Q: The target is a Rieske domain-containing protein from Sphingomonadaceae: MKNEDRIEVAKLAELAAGESRAFCVRRQPILVCNSGGKIYAVANECSHAFQALEAGRIGAGWIACPAHGTRFDLATGEPLNPPAVENIATFPVEIENGRIFVDVSSIA

The starting nanobody, numbered sequentially along its chain, is: EVQLVESGGGLVQPGGSLRLSCAASGFTRPIEDMAWFRQAPGKEREFVAESDRDGDTFYGASVVGRFTMSRDDSKNTVYLQMNSLRAEDTAVYYCAAITRLSPRAVDVYWGQGTLVTVSS

Predicted structure:
Amino acid sequence: MKNEDRIEVAKLAELAAGESRAFCVRRQPILVCNSGGKIYAVANECSHAFQALEAGRIGAGWIACPAHGTRFDLATGEPLNPPAVENIATFPVEIENGRIFVDVSSIA
Amino acid sequence: EVQLVESGGGLVQPGGSLRLSCAASGFTRPIEDMAWFRQAPGKEREFVAESDRDGDTFYGASVVGRFTMSRDDSKNTVYLQMNSLRAEDTAVYYCAAITRLSPRAVDVYWGQGTLVTVSS
């Protein structure tokens, strides 16, 4: 992860299991999620209705869009049920010194 | 089954010392980092110390110079030597282990905690 593309987004102690934290980097809404102790970063926007995902329920490896209930796989961004049919973006993550970093190199 | 077990907590007078231990077992992936956090009553859990895979250690500002983290690879155990203890160090101390699932996912494990009380 290059230093300029490595963005601190949250402290690990502030993100409990089942919680998420929203932020915006390079105009990209991003959501960092804790699913049962596993930390992921995804686009904070449902691919169907462009709703923010941050109010959605987090389950085992997925987050549900609050608008229409599509669950997205947090590891792959893949929709697990209709109405969404397109993936949401995912981003590499790193934890260092109790801080969560996201690799935003894919964002221009 | 993955387990992190903290021990060594107790009651100590200000200026005293304690050594905490965290024994890790059941991990099938390499542990990237081992860390200590603490949570005082009514406060948020805060970072205390970390040891990475290279053995480099890092400390929170409130404990630097007083706490030393070390590891014993033969026992899969990390330690937190706490010296010059103060009342504000009173907290439940938690061990955490960080493993890499993929470039896009990390898995964080927590121990149950061990209570340190600094009181005269």

A: All structures and binding effects here are computational predictions, with no experimental measurements behind them.

Q: What happens on changing the nanobody's valine 106 to proline and aspartate 107 to glycine, in CDR3? Val106 makes a backbone hydrogen bond with the target's Ile39 and packs against Ile39, Val93 and Ile95. Asp107 forms a salt bridge with the target's Lys38.

A: Predicted affinity falls sharply, and no reliable bound arrangement emerges. Proline lacks a backbone NH and glycine has no charge, so both interactions may suffer.

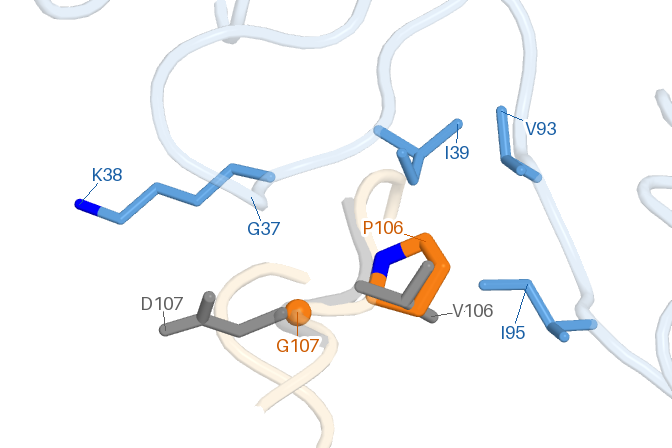
Valine 106 to proline and aspartate 107 to glycine near target Lys38 and Ile39, with old side chains gray, new ones orange and target residues blue. Only one of the repeated predictions is pictured each time, with dashes for its possible hydrogen bonds; some don't hold up in repeat predictions, and the text doesn't count them.

Q: What about leucine 101 to tryptophan with aspartate 107 to threonine? Both original residues touch the target's Lys38.

A: This mutant comes out far behind in the prediction, with its placement uncertain. Lost charge pairing or the bulky tryptophan could be responsible.

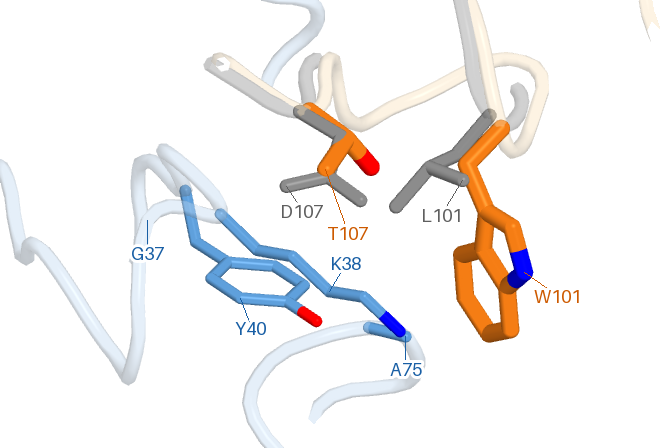
Leucine 101 to tryptophan and aspartate 107 to threonine near target Lys38 and Tyr40.

Q: And phenylalanine 58 to leucine with isoleucine 98 to leucine? Phe58, in CDR2, rests on the target's Asn97, and Ile98, in CDR3, on its Ile95.

A: The pair is predicted to impair binding severely. No dependable complex is available to explain why such mild swaps cost so much.

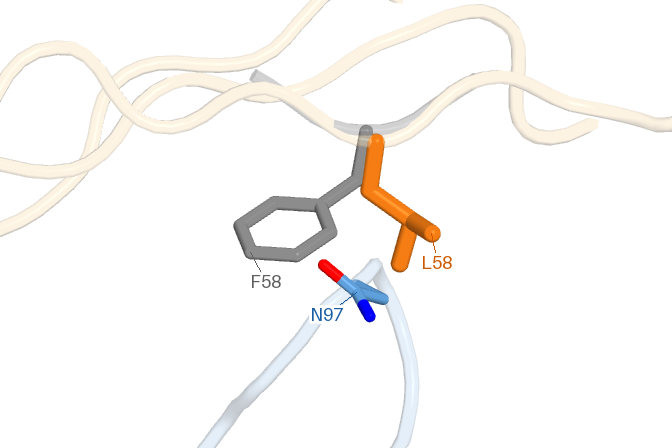
Phenylalanine 58 to leucine beside target Asn97, overlaid on the parent's pose.

Q: How do glutamate 50 to threonine and isoleucine 98 to tyrosine fare? Glu50 hydrogen-bonds to the target's Asn97 backbone, while Ile98 meets its Ile95.

A: Predicted affinity drops steeply, leaving the docking unresolved. Threonine may be too short for that bond, or tyrosine too large.

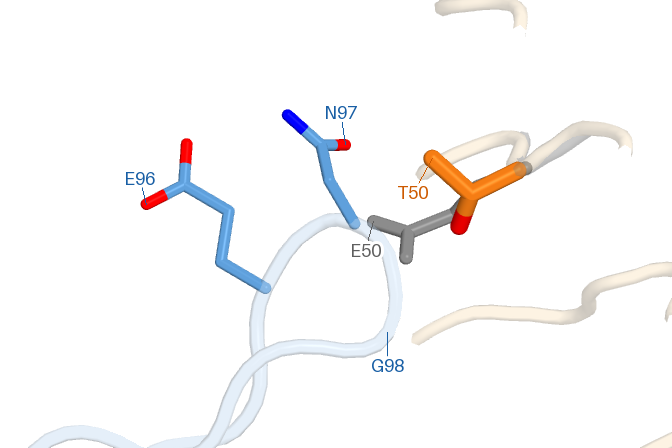
Glutamate 50 to threonine near target Glu96 and Asn97, overlaid on the parent's pose.

Q: What of phenylalanine 58 to serine with arginine 104 to isoleucine? Phe58 lies against the target's Asn97. Arg104 hydrogen-bonds to the target's Thr90 backbone and lies along its Thr90, Phe91 and Pro92 loop.

A: This is predicted to improve binding, and becomes the parent sequence. Ser58 hydrogen-bonds to Asn97. Ile104 packs against the target's Ala75, Thr90 and Pro92, and takes over a backbone bond to its Val93 from the nanobody's Pro103. A polar partner for asparagine and a hydrophobic one for the loop could each help.

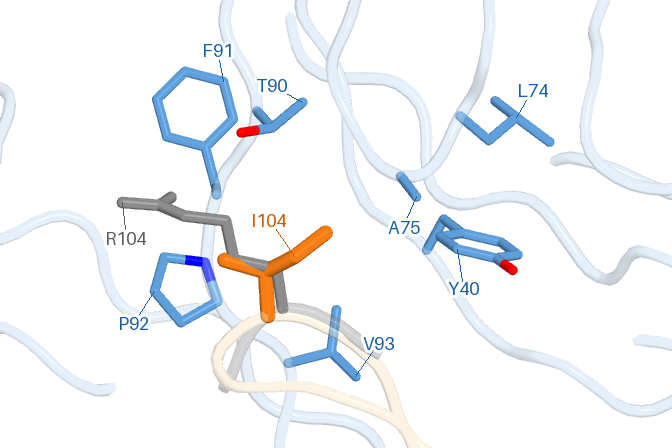
Arginine 104 to isoleucine near target Ala75, Thr90, Pro92 and Val93.

Q: Suppose we change isoleucine 98 to valine and proline 103 to leucine? Ile98 contacts the target's Ile95, and Pro103 only grazes its Pro92.

A: The prediction puts this mutant far behind. Both contacts persist, so they don't explain the loss. Proline's rigidity may help shape CDR3.

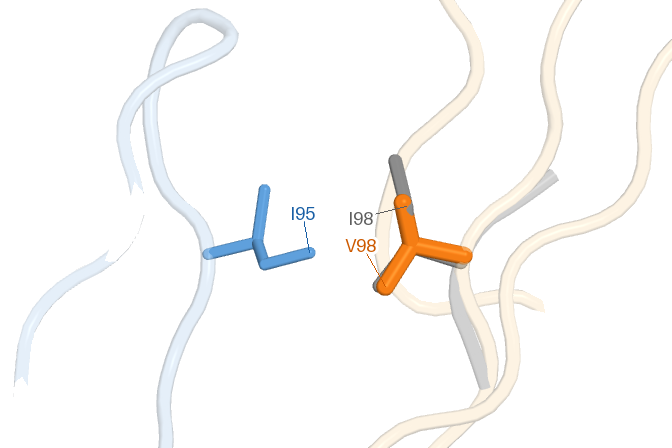
Isoleucine 98 to valine beside target Ile95.

Q: And glutamate 50 to aspartate with valine 106 to aspartate? Glu50 bonds to the target's Asn97 backbone, and Val106 sits against its Ile39, Val93 and Ile95.

A: Predicted affinity falls heavily, with no trustworthy pose. A charge among those hydrophobic residues is probably costly, though shortening Glu50 may also matter.

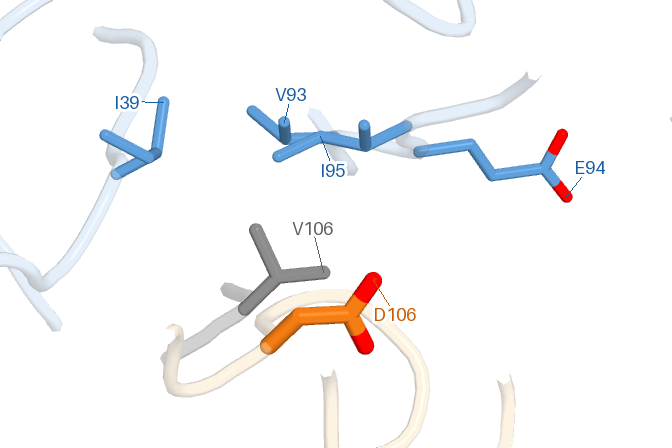
Valine 106 to aspartate near target Ile39, Val93 and Ile95, overlaid on the parent's pose.

Q: What about proline 103 to isoleucine with valine 106 to tyrosine? Pro103 brushes the target's Pro92, and Val106 occupies that same hydrophobic patch.

A: These swaps are predicted to impair binding greatly, and the nanobody finds no convincing position. Tyrosine may crowd the patch, or the loop may need its proline.

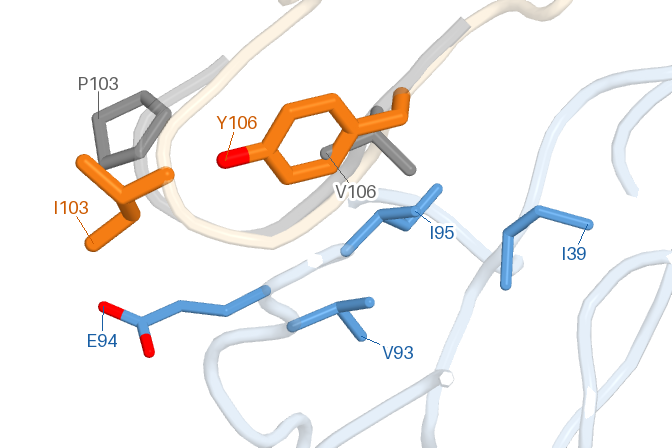
Proline 103 to isoleucine and valine 106 to tyrosine, with target Ile39, Val93 and Ile95.

Q: How about arginine 100 to asparagine and aspartate 107 to asparagine? Arg100 hydrogen-bonds to the target's Val93 backbone, and Asp107 pairs with its Lys38.

A: The mutant lands far behind in the prediction, its binding mode unclear. Asparagine has neither arginine's reach nor aspartate's charge, which could remove both anchors.

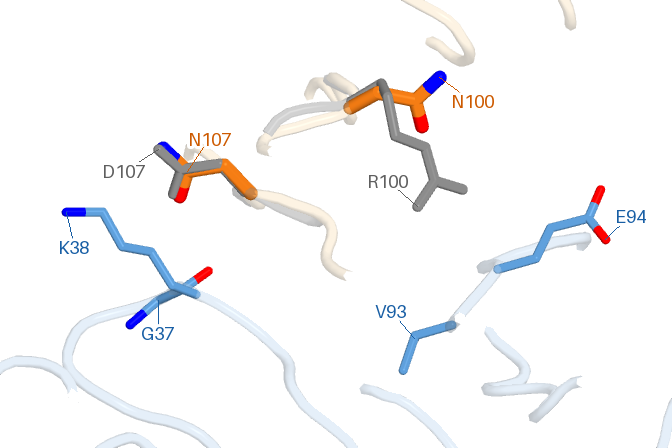
Arginine 100 and aspartate 107, each to asparagine, near target Lys38 and Val93.

Q: What follows from isoleucine 104 to tyrosine with valine 108 to threonine? Ile104 touches the target's Ala75, Thr90, Pro92 and Val93. Val108 packs against the target's Leu12 and makes a backbone bond with its Gly37.

A: Predicted affinity plunges, and the complex is too uncertain to read. Threonine's hydroxyl may suit Leu12 poorly, but this mutant cannot separate the swaps.

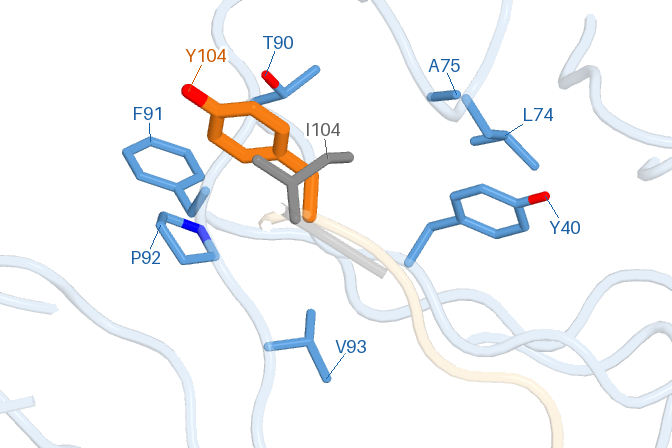
Isoleucine 104 to tyrosine near target Thr90, Phe91 and Pro92.

Q: And serine 58 to arginine with isoleucine 104 to phenylalanine? Ser58 bonds to the target's Asn97, and Ile104 rests on its Ala75, Thr90 and Pro92.

A: Predicted binding is about unchanged, so the parent sequence stays. Arg58 trades the hydrogen bond for packing on Asn97 and a salt bridge with the target's Glu96. Phe104 covers the target's Thr90, Phe91 and Pro92, and the Val93 backbone bond returns to the nanobody's Pro103. Gains and losses may cancel.

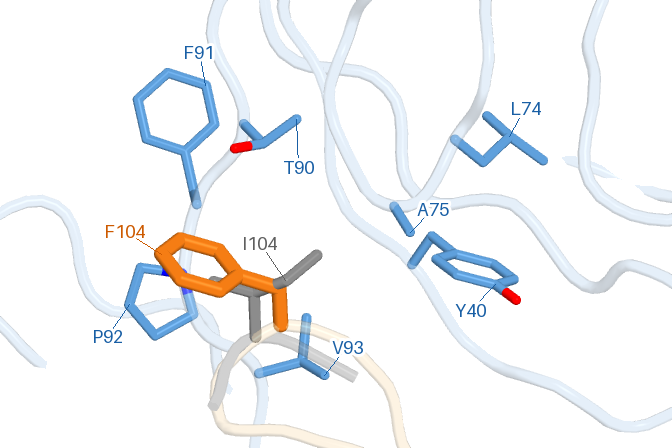
Isoleucine 104 to phenylalanine near target Thr90, Phe91 and Pro92.

Q: What about arginine 100 to lysine with aspartate 107 to glutamine? The originals engage the target's Val93 backbone and Lys38, respectively.

A: This comes out behind in the prediction. Lys100 makes no lasting contact, and Gln107 touches Lys38 without a salt bridge. Either loss could account for it.

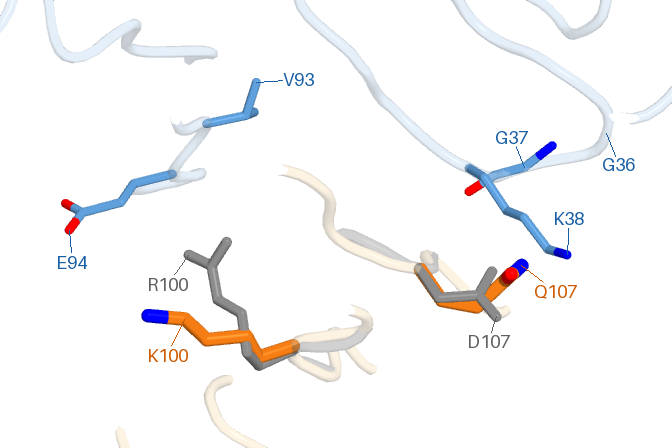
Arginine 100 to lysine and aspartate 107 to glutamine near target Lys38 and Val93.

Q: How does isoleucine 104 to tyrosine do with alanine 105 to aspartate? Ile104 meets the target's Ala75, Thr90 and Pro92, and Ala105 its Tyr40.

A: Predicted affinity falls a long way. Tyr104 covers the target's Thr90 to Pro92, but Asp105 scarcely reaches Tyr40 or Lys38. The nanobody's Leu101 and Val106 also lose their packing on the target's Lys38 and Ile39, suggesting that aspartate disturbs the fit along this strand.

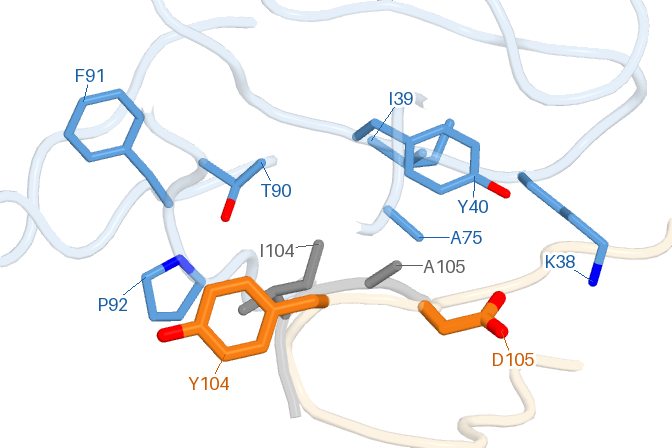
Isoleucine 104 to tyrosine and alanine 105 to aspartate near target Tyr40 and Pro92.

Q: And leucine 101 to tyrosine with valine 106 to isoleucine? Leu101 leans on the target's Lys38, and Val106 on its Ile39, Val93 and Ile95.

A: The combination is predicted to impair binding substantially. Tyr101 still meets Lys38, while Ile106 keeps the backbone bond to Ile39 but stops packing against it. That hints at a tight fit, without fully explaining the drop.

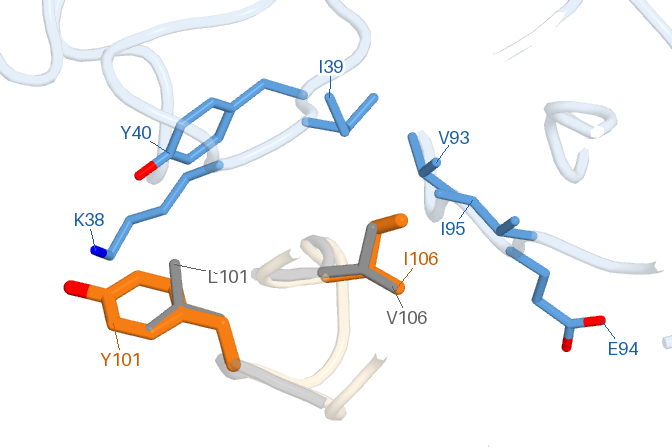
Leucine 101 to tyrosine and valine 106 to isoleucine near target Lys38, Ile39 and Ile95.

Q: What of leucine 101 to proline with isoleucine 104 to valine? Leu101 touches the target's Lys38, and Ile104 its Ala75, Thr90, Pro92 and Val93.

A: It finishes far behind in the prediction. Pro101 has no stable contact, Val104 keeps only Ala75, and the nanobody's Val106 stops packing against the target's Ile39. The smaller residues probably leave too little surface engaged.

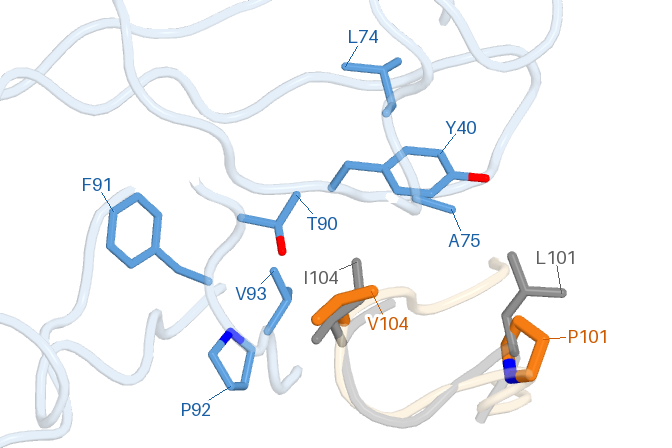
Leucine 101 to proline and isoleucine 104 to valine, with target Ala75, Thr90 and Pro92.

Q: What about aspartate 33 to methionine with isoleucine 104 to tyrosine? Asp33, in CDR1, only skims the target's Ile95, while Ile104 sits on its Ala75, Thr90 and Pro92.

A: Predicted affinity rises, making this the new parent sequence. Met33 also only skims Ile95. Tyr104 spreads over the target's Thr90, Phe91 and Pro92, and the nanobody's Pro103 regains the backbone bond to Val93. The ring's broad face may help, as may removing a charge near Ile95. The earlier Tyr104 losses therefore probably reflect the accompanying swaps.

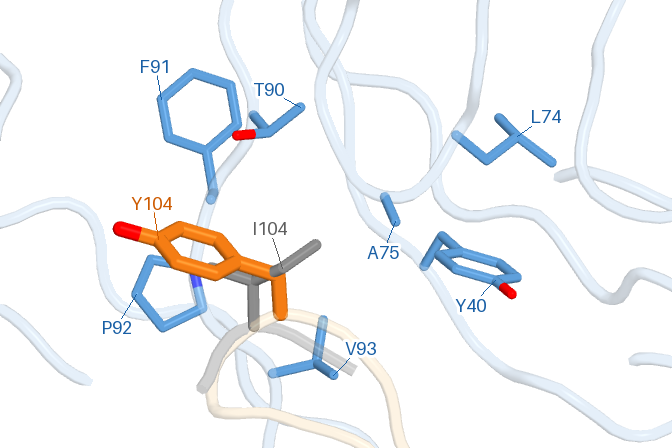
Isoleucine 104 to tyrosine beside target Thr90, Phe91 and Pro92.

Q: And glutamate 50 to lysine with valine 106 to tryptophan? Glu50 bonds to and rests on the target's Asn97. Val106 bonds to the target's Ile39 backbone and packs against Val93 and Ile95.

A: This is predicted to impair binding drastically, with no credible docking. Lysine cannot accept a hydrogen bond as glutamate does, and tryptophan probably overfills the patch.

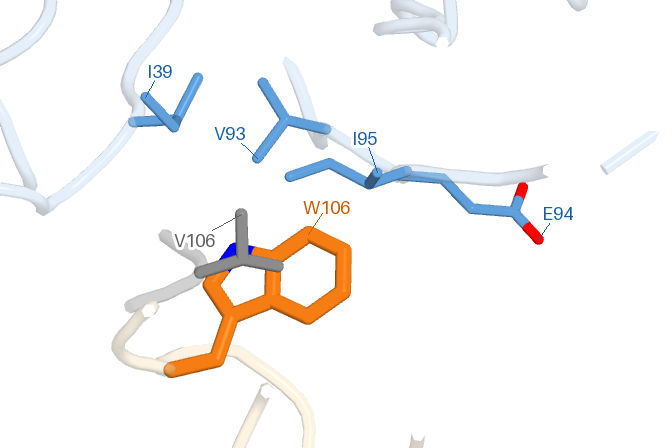
Valine 106 to tryptophan near target Ile39, Val93 and Ile95, overlaid on the parent's pose.

Q: How about tyrosine 104 to aspartate with aspartate 107 to arginine? Tyr104 covers the target's Thr90 to Pro92, and Asp107 pairs with its Lys38.

A: The mutant comes out behind in the prediction. Asp104 keeps those contacts and adds a hydrogen bond to Thr90, but Arg107 puts a positive charge beside Lys38. Repulsion plausibly contributes, as may the lost ring.

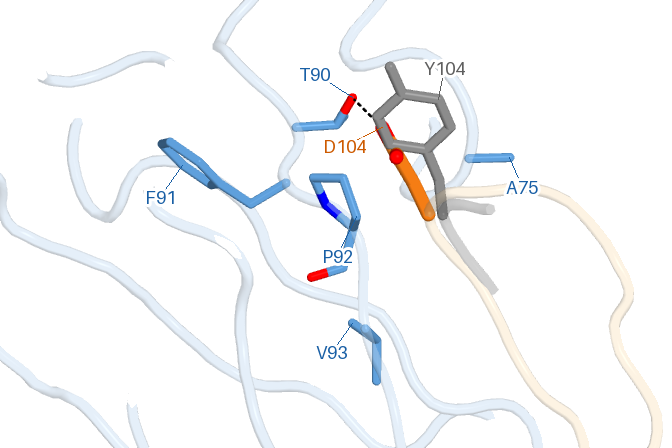
Tyrosine 104 to aspartate near target Thr90, Phe91 and Pro92.

Q: And arginine 100 to lysine with tyrosine 104 to glutamate? Arg100 bonds to the target's Val93 backbone, and Tyr104 lies over its Thr90 to Pro92.

A: Predicted affinity falls sharply. Lys100 hardly reaches Val93, Glu104 retains only Thr90, and the nanobody's Glu50 now sits against the target's like-charged Glu96. Lost contact and repulsion may both contribute.

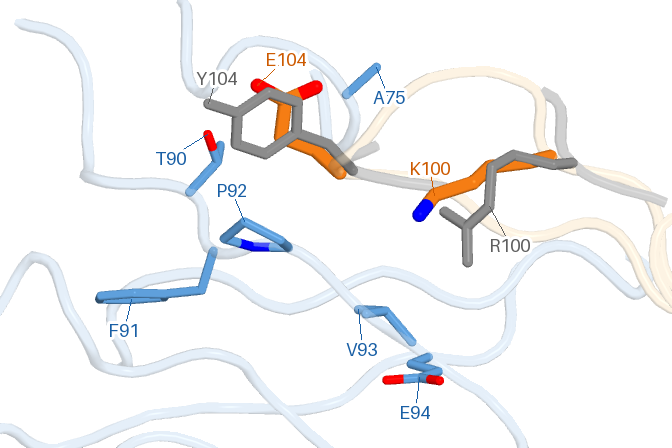
Arginine 100 to lysine and tyrosine 104 to glutamate near target Thr90 and Val93.

Q: Which design is best overall?

A: The one carrying aspartate 33 to methionine, phenylalanine 58 to serine and arginine 104 to tyrosine. It comes out far ahead of the start in the prediction, with a confidently modelled interface: EVQLVESGGGLVQPGGSLRLSCAASGFTRPIEMMAWFRQAPGKEREFVAESDRDGDTSYGASVVGRFTMSRDDSKNTVYLQMNSLRAEDTAVYYCAAITRLSPYAVDVYWGQGTLVTVSS

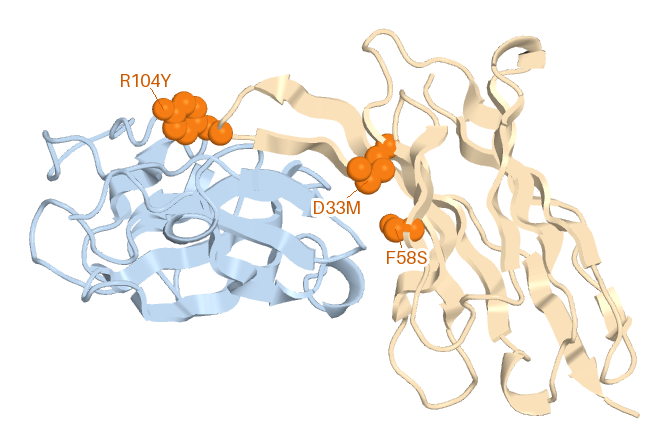
The final complex, with the target pale blue, the nanobody pale orange and side chains that differ from the start as orange spheres.

Q: What does this target want from a binder?

A: The predictions favor a CDR3 that makes backbone bonds with the target's Gly37, Ile39 and Val93. On the nanobody, they favor compact valine at 106 against the target's Val93 and Ile95, an acid at 107 facing its Lys38, and arginine at 100 reaching its Val93 backbone. Pro103 and the nonpolar Ile98, Leu101, Ala105 and Val108 stay in place. Position 104 accepts isoleucine or an aromatic ring over the target's Thr90 to Pro92 loop, with tyrosine in the best design alongside Met33.

Glu50 and Ser58 supply hydrogen bonds to the target's Asn97. The framework's Phe37, Arg45, Phe47 and Trp110, never varied, pack around the target's Leu12, Ala13, Asn97 and Gly98.

The predictions disfavor bulk or charge at 106, acids at 104 or 105, new prolines at 101 or 106, and losing Arg100 or Asp107. Every swap came with a partner, so these individual preferences remain inferences.